Designing a nanobody against FliI

A proline, with a phenylalanine beside it in the same loop, marks the site studied here on the flagellum-specific ATP synthase FliI from Rhodospirillales. The binder is a nanobody, and numbering runs sequentially along each chain. Every structure and binding outcome below comes from prediction rather than measurement.

Target: MNTIEVGQRVKIPVHLLEAPFPDQVLAMIRCGTKDISGVIGKSEVLGLRGNKGFVAGEVLELKGDNVVLRVTKGLSAGTFSRSGKATLPLAWATENLALDDGA

Starting nanobody: QVQLVESGGGSVQAGGSLRLSCAASGSTSSILWIGWYRQAPGKQRELVAAITSNGEINYADFVKGRFTISRDNAKNTVYLQMNSLKPEDTAVYYCKATALDPRIPGTTVHYWGQGTQVTVSS

Structure prediction before any mutation:
């Protein structure tokens, strides 16, 4: 995306790995120095193709060199997090996020 | 490295209850989910219940409301409360953690406990 603005609905590219149950996937945002991951339902994945896809998010805040997104509850930094938020590098987000305009 | 220690197994009569514990230590912040598995003699190991790092819980269909998985974040311990036990639940119960592999970004590594025996008599 050329410009990230608060309130935008976005598609976040994810790498997909095996999860505990067959109706789930382990989704991973590979966004620089650390990966952000969580287990989500397969129905939460947009554009599923092989081991890749997208998850929906919403831009909540721009914070210095980072963007804070609302994400599906399973995709949070750190273990046992339940915030439903992910903090991503703004440079990465600018290059990798796409608008999710309801398609 | 993650280490897992199961406890709480034993013998009970049908209809009884047991509470299994899985204490995790080491690099526990890298854990993405913890699952309970069981293996009866001559059968393949099967997933019973799992809890994710964000607190999402799932059960195998055969549990049918009889078991409850929970966790205590302060103790890095996951529990399996097993009620209304049947002889068919007799098995070794294993705890498994799936964690991020810091050596190979984008991959996971699995850790297993040693197992705890559950025996349910008629």
């Amino acid at each position: 995306m050329n410009t990230i603005e608060v309130g935008q609905r976005v598609k976040i590219p994810v790498h997909l790995l095996e999860a505990p149950f067959p109706d789930q996937v382990l989704a991973m945002i590979r966004c620089g120095t650390k990966d952000i991951s969580g287990v989500i339902g397969k129905s939460e994945v947009l554009g599923l193709r092989g081991n890749k896809g997208f998850v929906a998010g919403e831009v909540l805040e721009l914070k210095g060199d980072n963007v804070v997104l609302r994400v599906t509850k399973g995709l949070s930094a750190g273990t046992f997090s339940r915030s439903g938020k992910a903090t991503l590098p703004l440079a990465w987000a600018t290059e990798n996020l796409a608008l999710d305009d309801g398609a | 490295q993650v280490q897992l220690v199961e406890s709480g197994g034993g013998s009970v009569q049908a209809g009884g209850s047991l509470r299994l514990s899985c204490a995790a230590s080491g690099s526990t912040s890298s854990i993405l989910w913890i699952g309970w598995y069981r293996q009866a003699p001559g059968k393949q190991r099967e997933l019973v219940a799992a809890i994710t790092s964000n607190g999402e819980i799932n059960y195998a269909d055969f549990v049918k409301g009889r078991f409850t998985i929970s966790r205590d974040n302060a103790k890095n311990t996951v529990y399996l409360q097993m009620n209304s036990l049947k002889p068919e639940d007799t098995a070794v119960y294993y705890c498994k953690a799936t964690a991020l592999d810091p050596r190979i970004p984008g991959t996971t590594v699995h850790y297993w406990g040693q197992g705890t025996q559950v025996t349910v008599s008629s």

Each round makes substitutions in the binder and compares the variant with the best design so far.

Q: Round 1 is S30P+E56V. The binder's Ser30, in CDR1, grazes target Thr79, while Glu56, in CDR2, has no lasting contact. What verdict would you give for binding?

A: Neutral; predicted binding is flat, and neither is kept. Pro30 brushes target Ala77 and Thr79, and Val56 finds no steady partner, suggesting both are peripheral here.

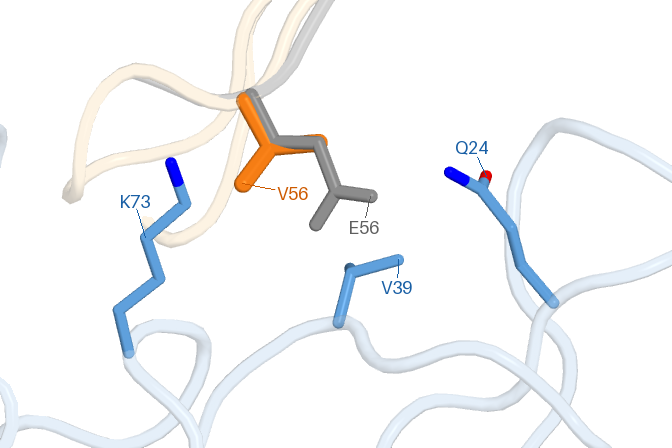
E56V near target Gln24, Val39 and Lys73, with the old side chain gray, the new one orange and target residues blue. These views use one predicted model apiece and draw its polar contacts as dashes; some don't hold up in repeat predictions, and the text doesn't count them.

Q: Round 2 is T52W+G106F. Thr52 in CDR2 rests on target Val39, and Gly106 in CDR3 skims target Leu17, Met28 and Arg30. Is an improvement predicted?

A: No, roughly equal, so the design stands. Trp52 adds target Ala19 and Pro20, and Phe106 lies against His15, Met28 and Arg30. The rings fit, yet their extra contact brings no evident gain.

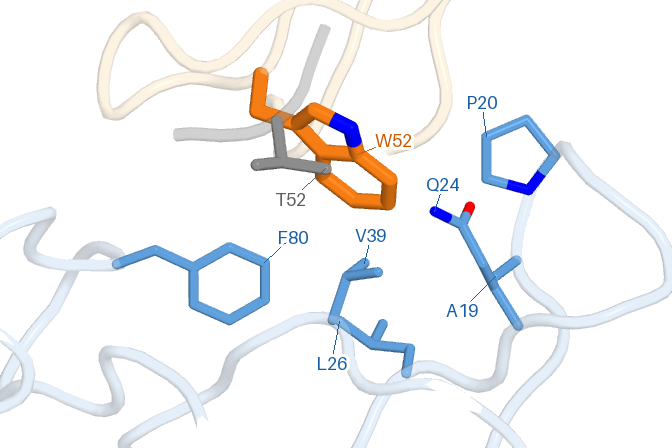
T52W near target Ala19, Pro20 and Val39.

Q: Round 3 is W33Y+N58I. Trp33 in CDR1 sits against target Pro20, while Asn58 in CDR2 contacts target Phe21 and hydrogen-bonds to Gln24. What happens to binding?

A: It is predicted to fall, and the pair is dropped. No reliable pose emerges. Tyrosine may cover the proline less well, and isoleucine cannot keep the hydrogen bond; either could matter.

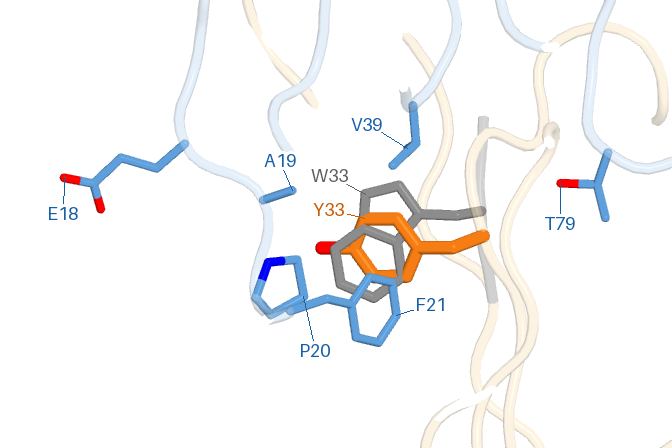
W33Y near target Glu18, Ala19, Pro20 and Phe21.

Q: Round 4 is W33L+S53M. Trp33 meets target Pro20, while Ser53 in CDR2 touches target Thr79 and forms backbone hydrogen bonds with Phe80 and Ser81. Your verdict?

A: Unfavourable; predicted binding goes down, and both are discarded. The pose is again uncertain. Aromatic rings stack well on proline, so losing tryptophan is a plausible cause, though Met53 may contribute.

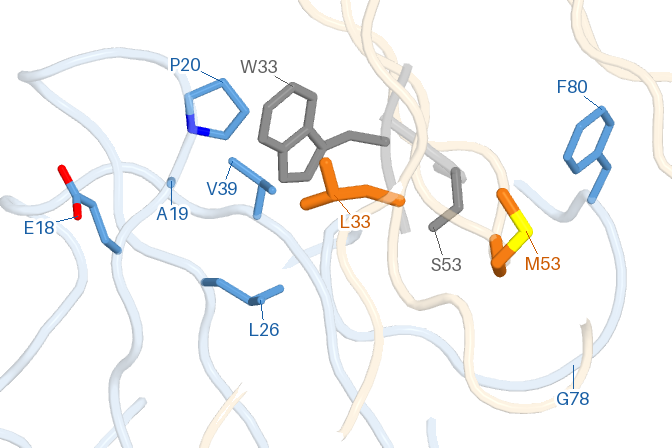
W33L+S53M near target Pro20, Val39 and Phe80.

Q: Round 5 is G55P+P105I. Gly55 in CDR2 just reaches target Arg82, and Pro105 in CDR3 grazes target Arg30. Does the prediction improve?

A: No, it is about equal, and neither stays. Pro55 has no steady partner, and Ile105 only brushes target Arg30, Gly32 and Asp35, probably too lightly to matter.

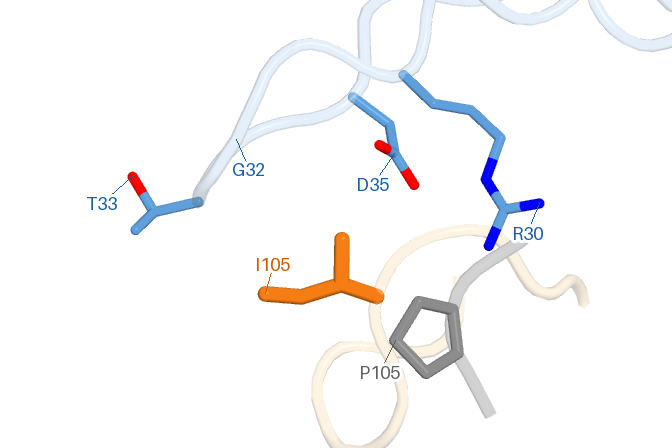
P105I near target Arg30, Gly32 and Asp35.

Q: Round 6 is N58S+T108M. Asn58 engages target Phe21 and Gln24, and Thr108 in CDR3 skims target Leu17 and Leu26. What happens to binding?

A: It is expected to stay put, so the design is unchanged. Ser58 preserves both the packing and the hydrogen bond. Met108 settles onto the leucines, a sensible hydrophobic match without apparent reward.

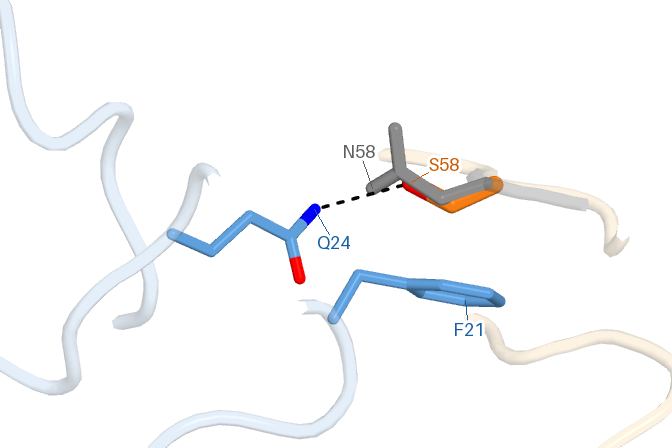
N58S beside target Phe21 and Gln24.

Q: Round 7 is L32M+N54T+P105T. Leu32 in CDR1 lies on target Leu26, Asn54 in CDR2 lies on target Gly74, and Pro105 grazes target Arg30. How would you judge it?

A: Neutral in the prediction, and none is retained. Met32 keeps target Leu26, Thr54 adds packing and a backbone hydrogen bond with Arg82, and Thr105 leans on Arg30. The contacts do not explain why nothing improves.

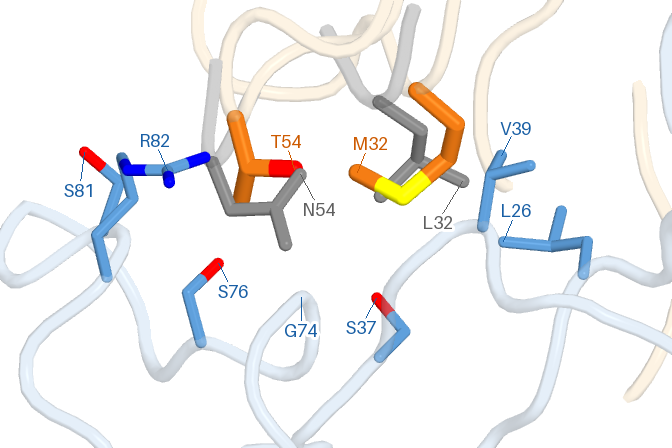
N54T+L32M near target Leu26, Gly74 and Arg82.

Q: Round 8 is L32M+N58F. Leu32 contacts target Leu26, while Asn58 touches target Phe21 and hydrogen-bonds to Gln24. Is this predicted to beat the best design so far?

A: Yes, an improvement, and both carry forward. The pose shifts: Phe58 nestles against target Pro20, Phe21, Gln24 and Val39, Met32 stays on Leu26, and the binder's Asn54 hydrogen-bonds to the target's Ser37 backbone. An aromatic ring filling this largely nonpolar patch is the likeliest reason, though it is not tested alone.

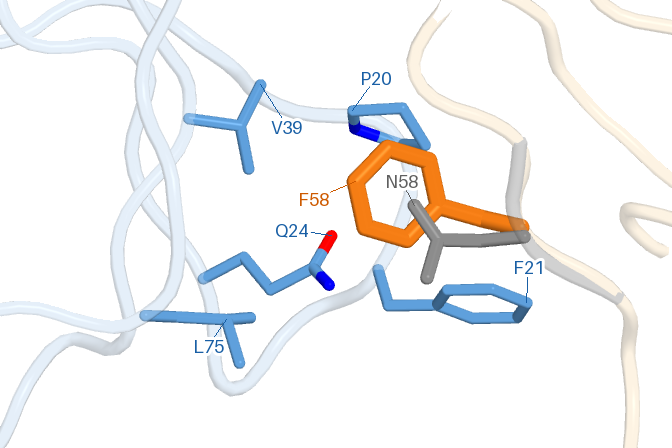
N58F near target Pro20, Phe21, Gln24 and Val39, with the old binder laid onto the new pose.

Q: Round 9 is M32L+T98V+T108N. Met32 rests on target Leu26, Thr98 in CDR3 has no lasting contact, and Thr108 now rests on target Leu17. What happens to binding?

A: It is predicted to rise, and all three are adopted. The restored Leu32 meets target Leu17, as does Asn108, while Val98 brushes Glu18. These modest changes do not reveal which substitution helps.

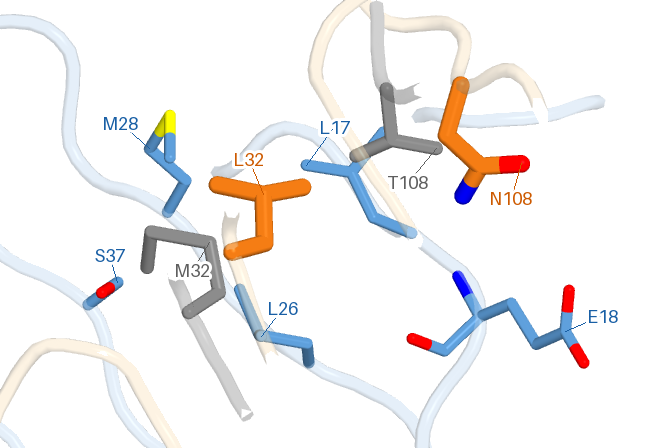
M32L+T108N near target Leu17, Glu18 and Leu26.

Q: Round 10 is I34T+S53N. In the current pose, neither Ile34 in CDR1 nor Ser53 steadily touches the target. Your verdict?

A: Neutral; computed binding is flat, and both are set aside. Thr34 remains out of contact and Asn53 only skims target Ser37, so little seems at stake.

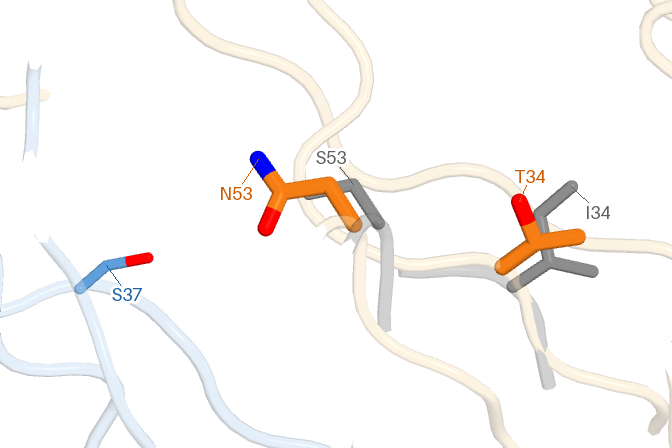
S53N+I34T with target Ser37.

Q: Round 11 is Y59W+L100I. Tyr59 in CDR2 grazes target Phe21, and Leu100 in CDR3 presses on target Met28. Is an improvement predicted?

A: No, roughly equal, so neither is kept. Both replacements keep their contacts, as similar side chains might. The binder's Asn108 also gains a hydrogen bond to the target's Glu18 backbone.

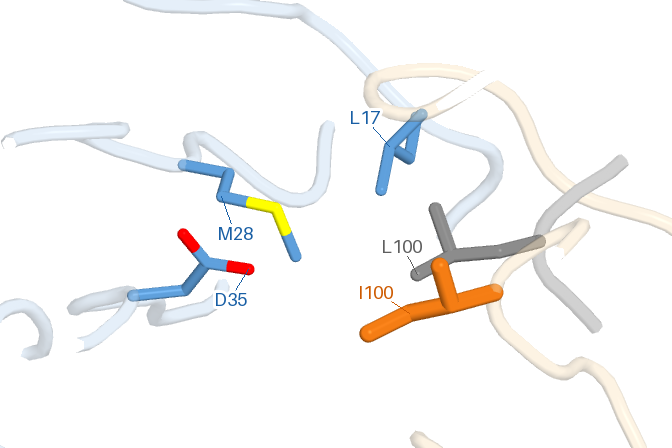
L100I near target Leu17, Met28 and Asp35.

Q: Round 12 is V98S+G106Q. Val98 brushes target Glu18, and Gly106 makes a backbone hydrogen bond with target Asn51. What happens to binding?

A: The prediction stays put, and so does the design. Ser98 still brushes Glu18, and Gln106 keeps the bond while reaching target His15. The binder gains contacts elsewhere, but its Phe58 loses target Pro20, perhaps offsetting them.

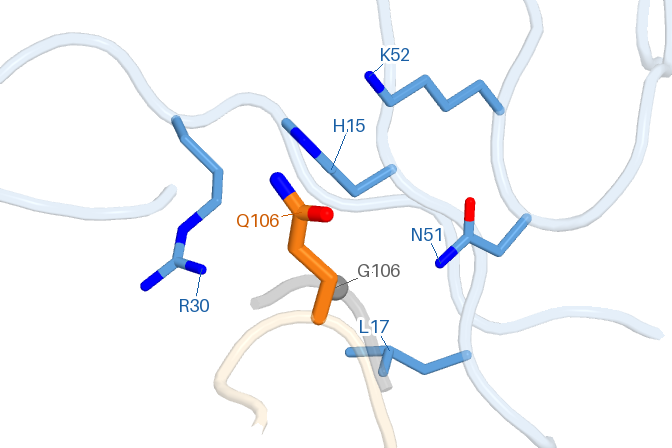
G106Q near target His15, Arg30 and Asn51.

Q: Round 13 is A50W+G106R. Ala50 in CDR2 sits against target Pro20, and Gly106 bonds to target Asn51. How would you judge it?

A: Strongly unfavourable; predicted binding drops sharply, and the pair is rejected. There is no dependable pose. Since position 106 accepts other large residues, tryptophan crowding the proline is the likelier cause, although arginine's charge could also hurt.

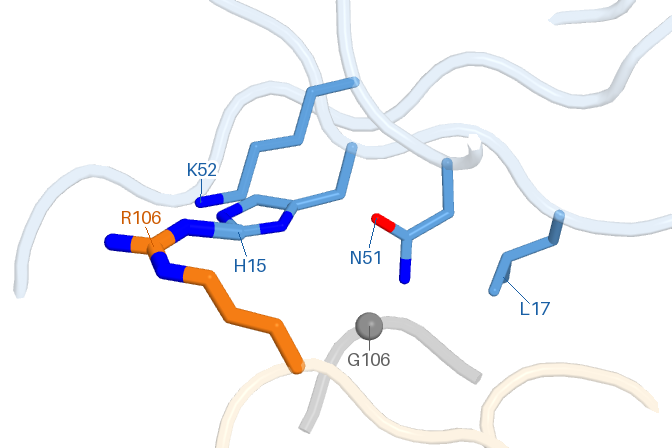
G106R near target His15, Asn51 and Lys52.

Q: Round 14 is I57L+P102L+G106Y. Ile57 in CDR2 and Pro102 in CDR3 lack steady contacts, while Gly106 bonds to target Asn51. Does the prediction improve?

A: No, it is about level, and none carries forward. Neither leucine engages the target. Tyr106 exchanges the bond for packing on target His15 and Arg30, possibly an even trade, and the binder's Asn108 again bonds to the Glu18 backbone.

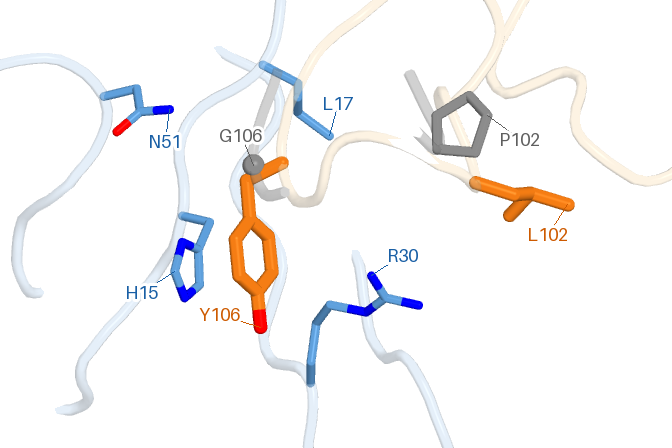
G106Y+P102L with target His15, Arg30 and Asn51.

Q: Round 15 is L32V+T52N. Leu32 lies on target Leu17, and Thr52 now only grazes target Val39. What happens to binding?

A: It is predicted to fall steeply, so both are dropped. No trustworthy pose remains to explain why. Branching close to the backbone may unsettle CDR1, or asparagine may sit poorly near the nonpolar Val39.

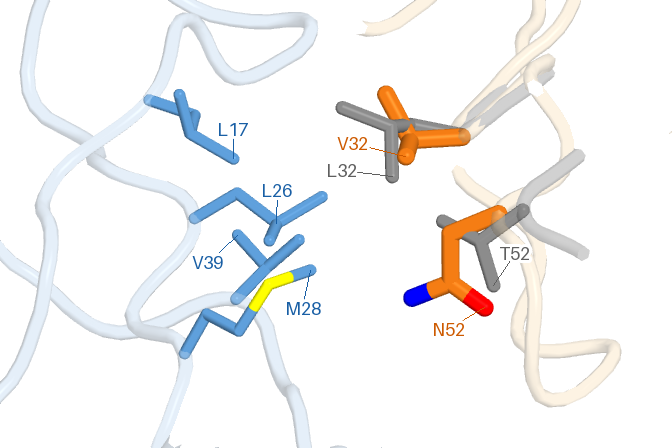
L32V+T52N near target Leu17, Leu26 and Val39, with the variant laid onto the earlier design's pose.

Q: Round 16 is W33S+N54R. Trp33 now covers target Glu18, Ala19 and Pro20 and hydrogen-bonds to the Glu18 backbone, while Asn54 bonds to the target's Ser37 backbone. Your verdict?

A: Strongly unfavourable in the prediction, and both are discarded. The pose becomes unreliable. Serine cannot span that loop, and every replacement of Trp33 has fared worse, though always alongside another substitution.

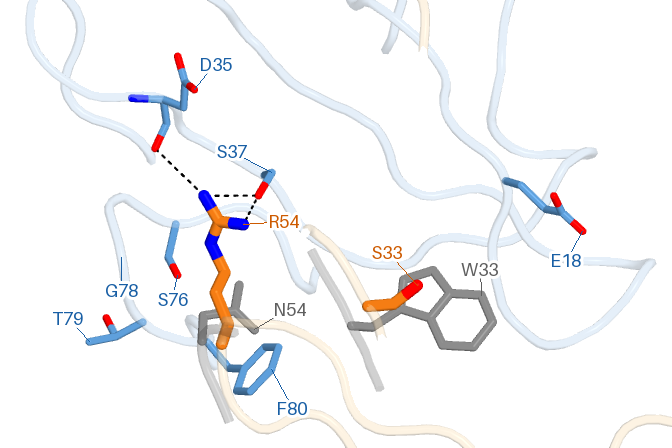
N54R+W33S near target Glu18, Asp35 and Ser37.

Q: Round 17 is L32N+Y59F. Leu32 contacts target Leu17, and Tyr59 skims target Phe21. Is an improvement predicted?

A: No, roughly equal, so the design stands. Asn32 moves to target Leu26, Phe59 still skims Phe21, and the binder's Glu56 settles against target Gly38, Val39 and Thr79. Position 32 apparently need not be hydrophobic.

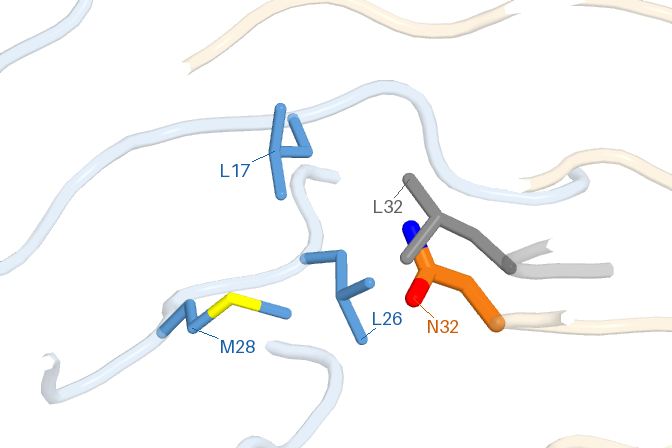
L32N near target Leu17, Leu26 and Met28.

Q: Round 18 is L32P+A50G+E56S. Leu32 meets target Leu17, Ala50 meets Pro20, and Glu56 brushes target Gly38, Val39 and Gly78. What happens to binding?

A: It is expected to plunge, and none is kept. With no credible pose, the cause is open: proline may distort CDR1, while glycine removes the methyl group resting on target Pro20.

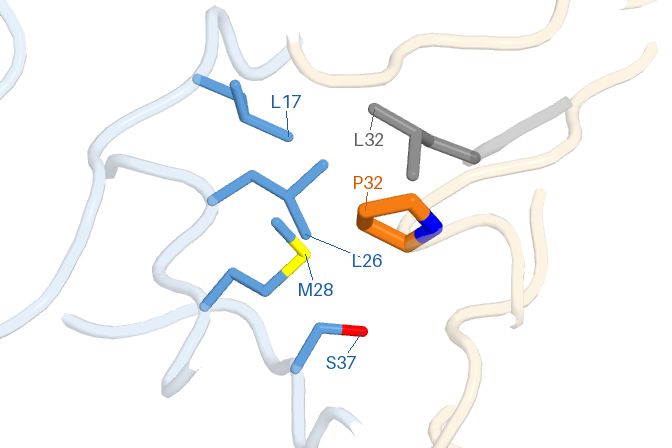
L32P near target Leu17, Leu26 and Met28.

Q: Round 19 is I57L+H110N. Ile57 has no steady partner, and His110 in CDR3 hydrogen-bonds to target Glu18. How would you judge it?

A: Favourable; predicted binding goes up, and both are adopted. Leu57 remains out of contact and Asn110 keeps the bond. The binder's Leu32 gains target Leu26, and its Asn108 bonds to the Glu18 backbone. Asparagine may fit better around the glutamate, but both added contacts also appeared in neutral rounds, so the reason is uncertain.

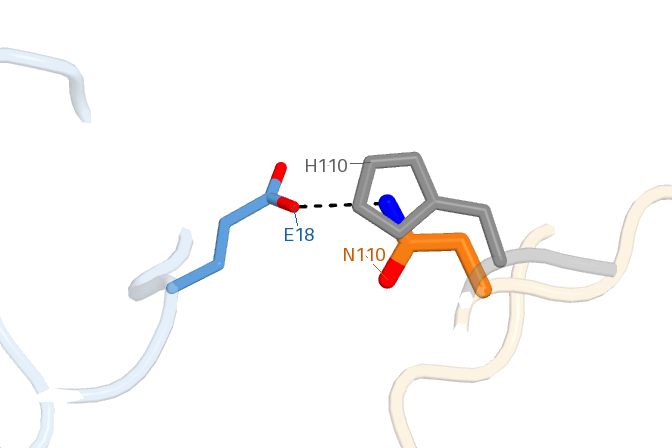
H110N beside target Glu18.

The best design overall is that of round 19, differing from the start by I57L+N58F+T98V+T108N+H110N. It is predicted to bind far better than the start, with moderate confidence in the interface.

Final nanobody: QVQLVESGGGSVQAGGSLRLSCAASGSTSSILWIGWYRQAPGKQRELVAAITSNGELFYADFVKGRFTISRDNAKNTVYLQMNSLKPEDTAVYYCKAVALDPRIPGTNVNYWGQGTQVTVSS

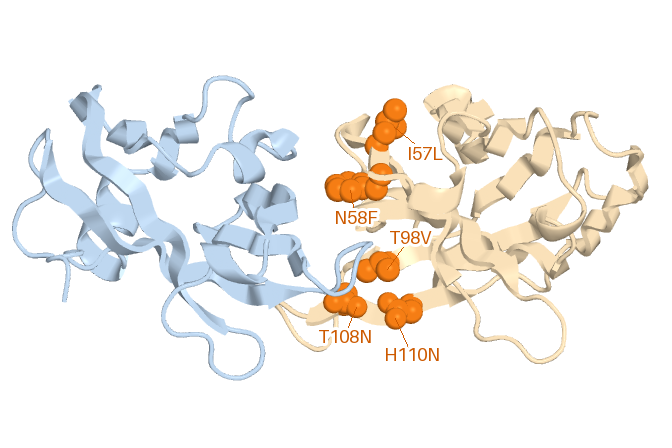
The final complex, with the target pale blue, the binder pale orange and side chains that differ from the start as orange spheres.

The predictions favor a binder that surrounds the target's Pro20 and Phe21 with nonpolar side chains: tryptophan at 33, phenylalanine at 58, framework leucine at 47 and a small alanine at 50. Target Glu18 is met by polar partners, with a salt bridge from the binder's Lys96, a hydrogen bond from Asn110, and bonds to its backbone from Trp33 and Asn108. The binder's Leu32 and Leu100 cover the nonpolar strand surface around target Leu26 and Met28, though asparagine at 32 and isoleucine at 100 appear tolerated.

The predictions argue against replacing Trp33, enlarging or shrinking Ala50, or putting valine or proline at 32, although each warning rests on combined substitutions. Extra contact from binder positions 105 and 106, around target His15 and Arg30, brings no predicted gain.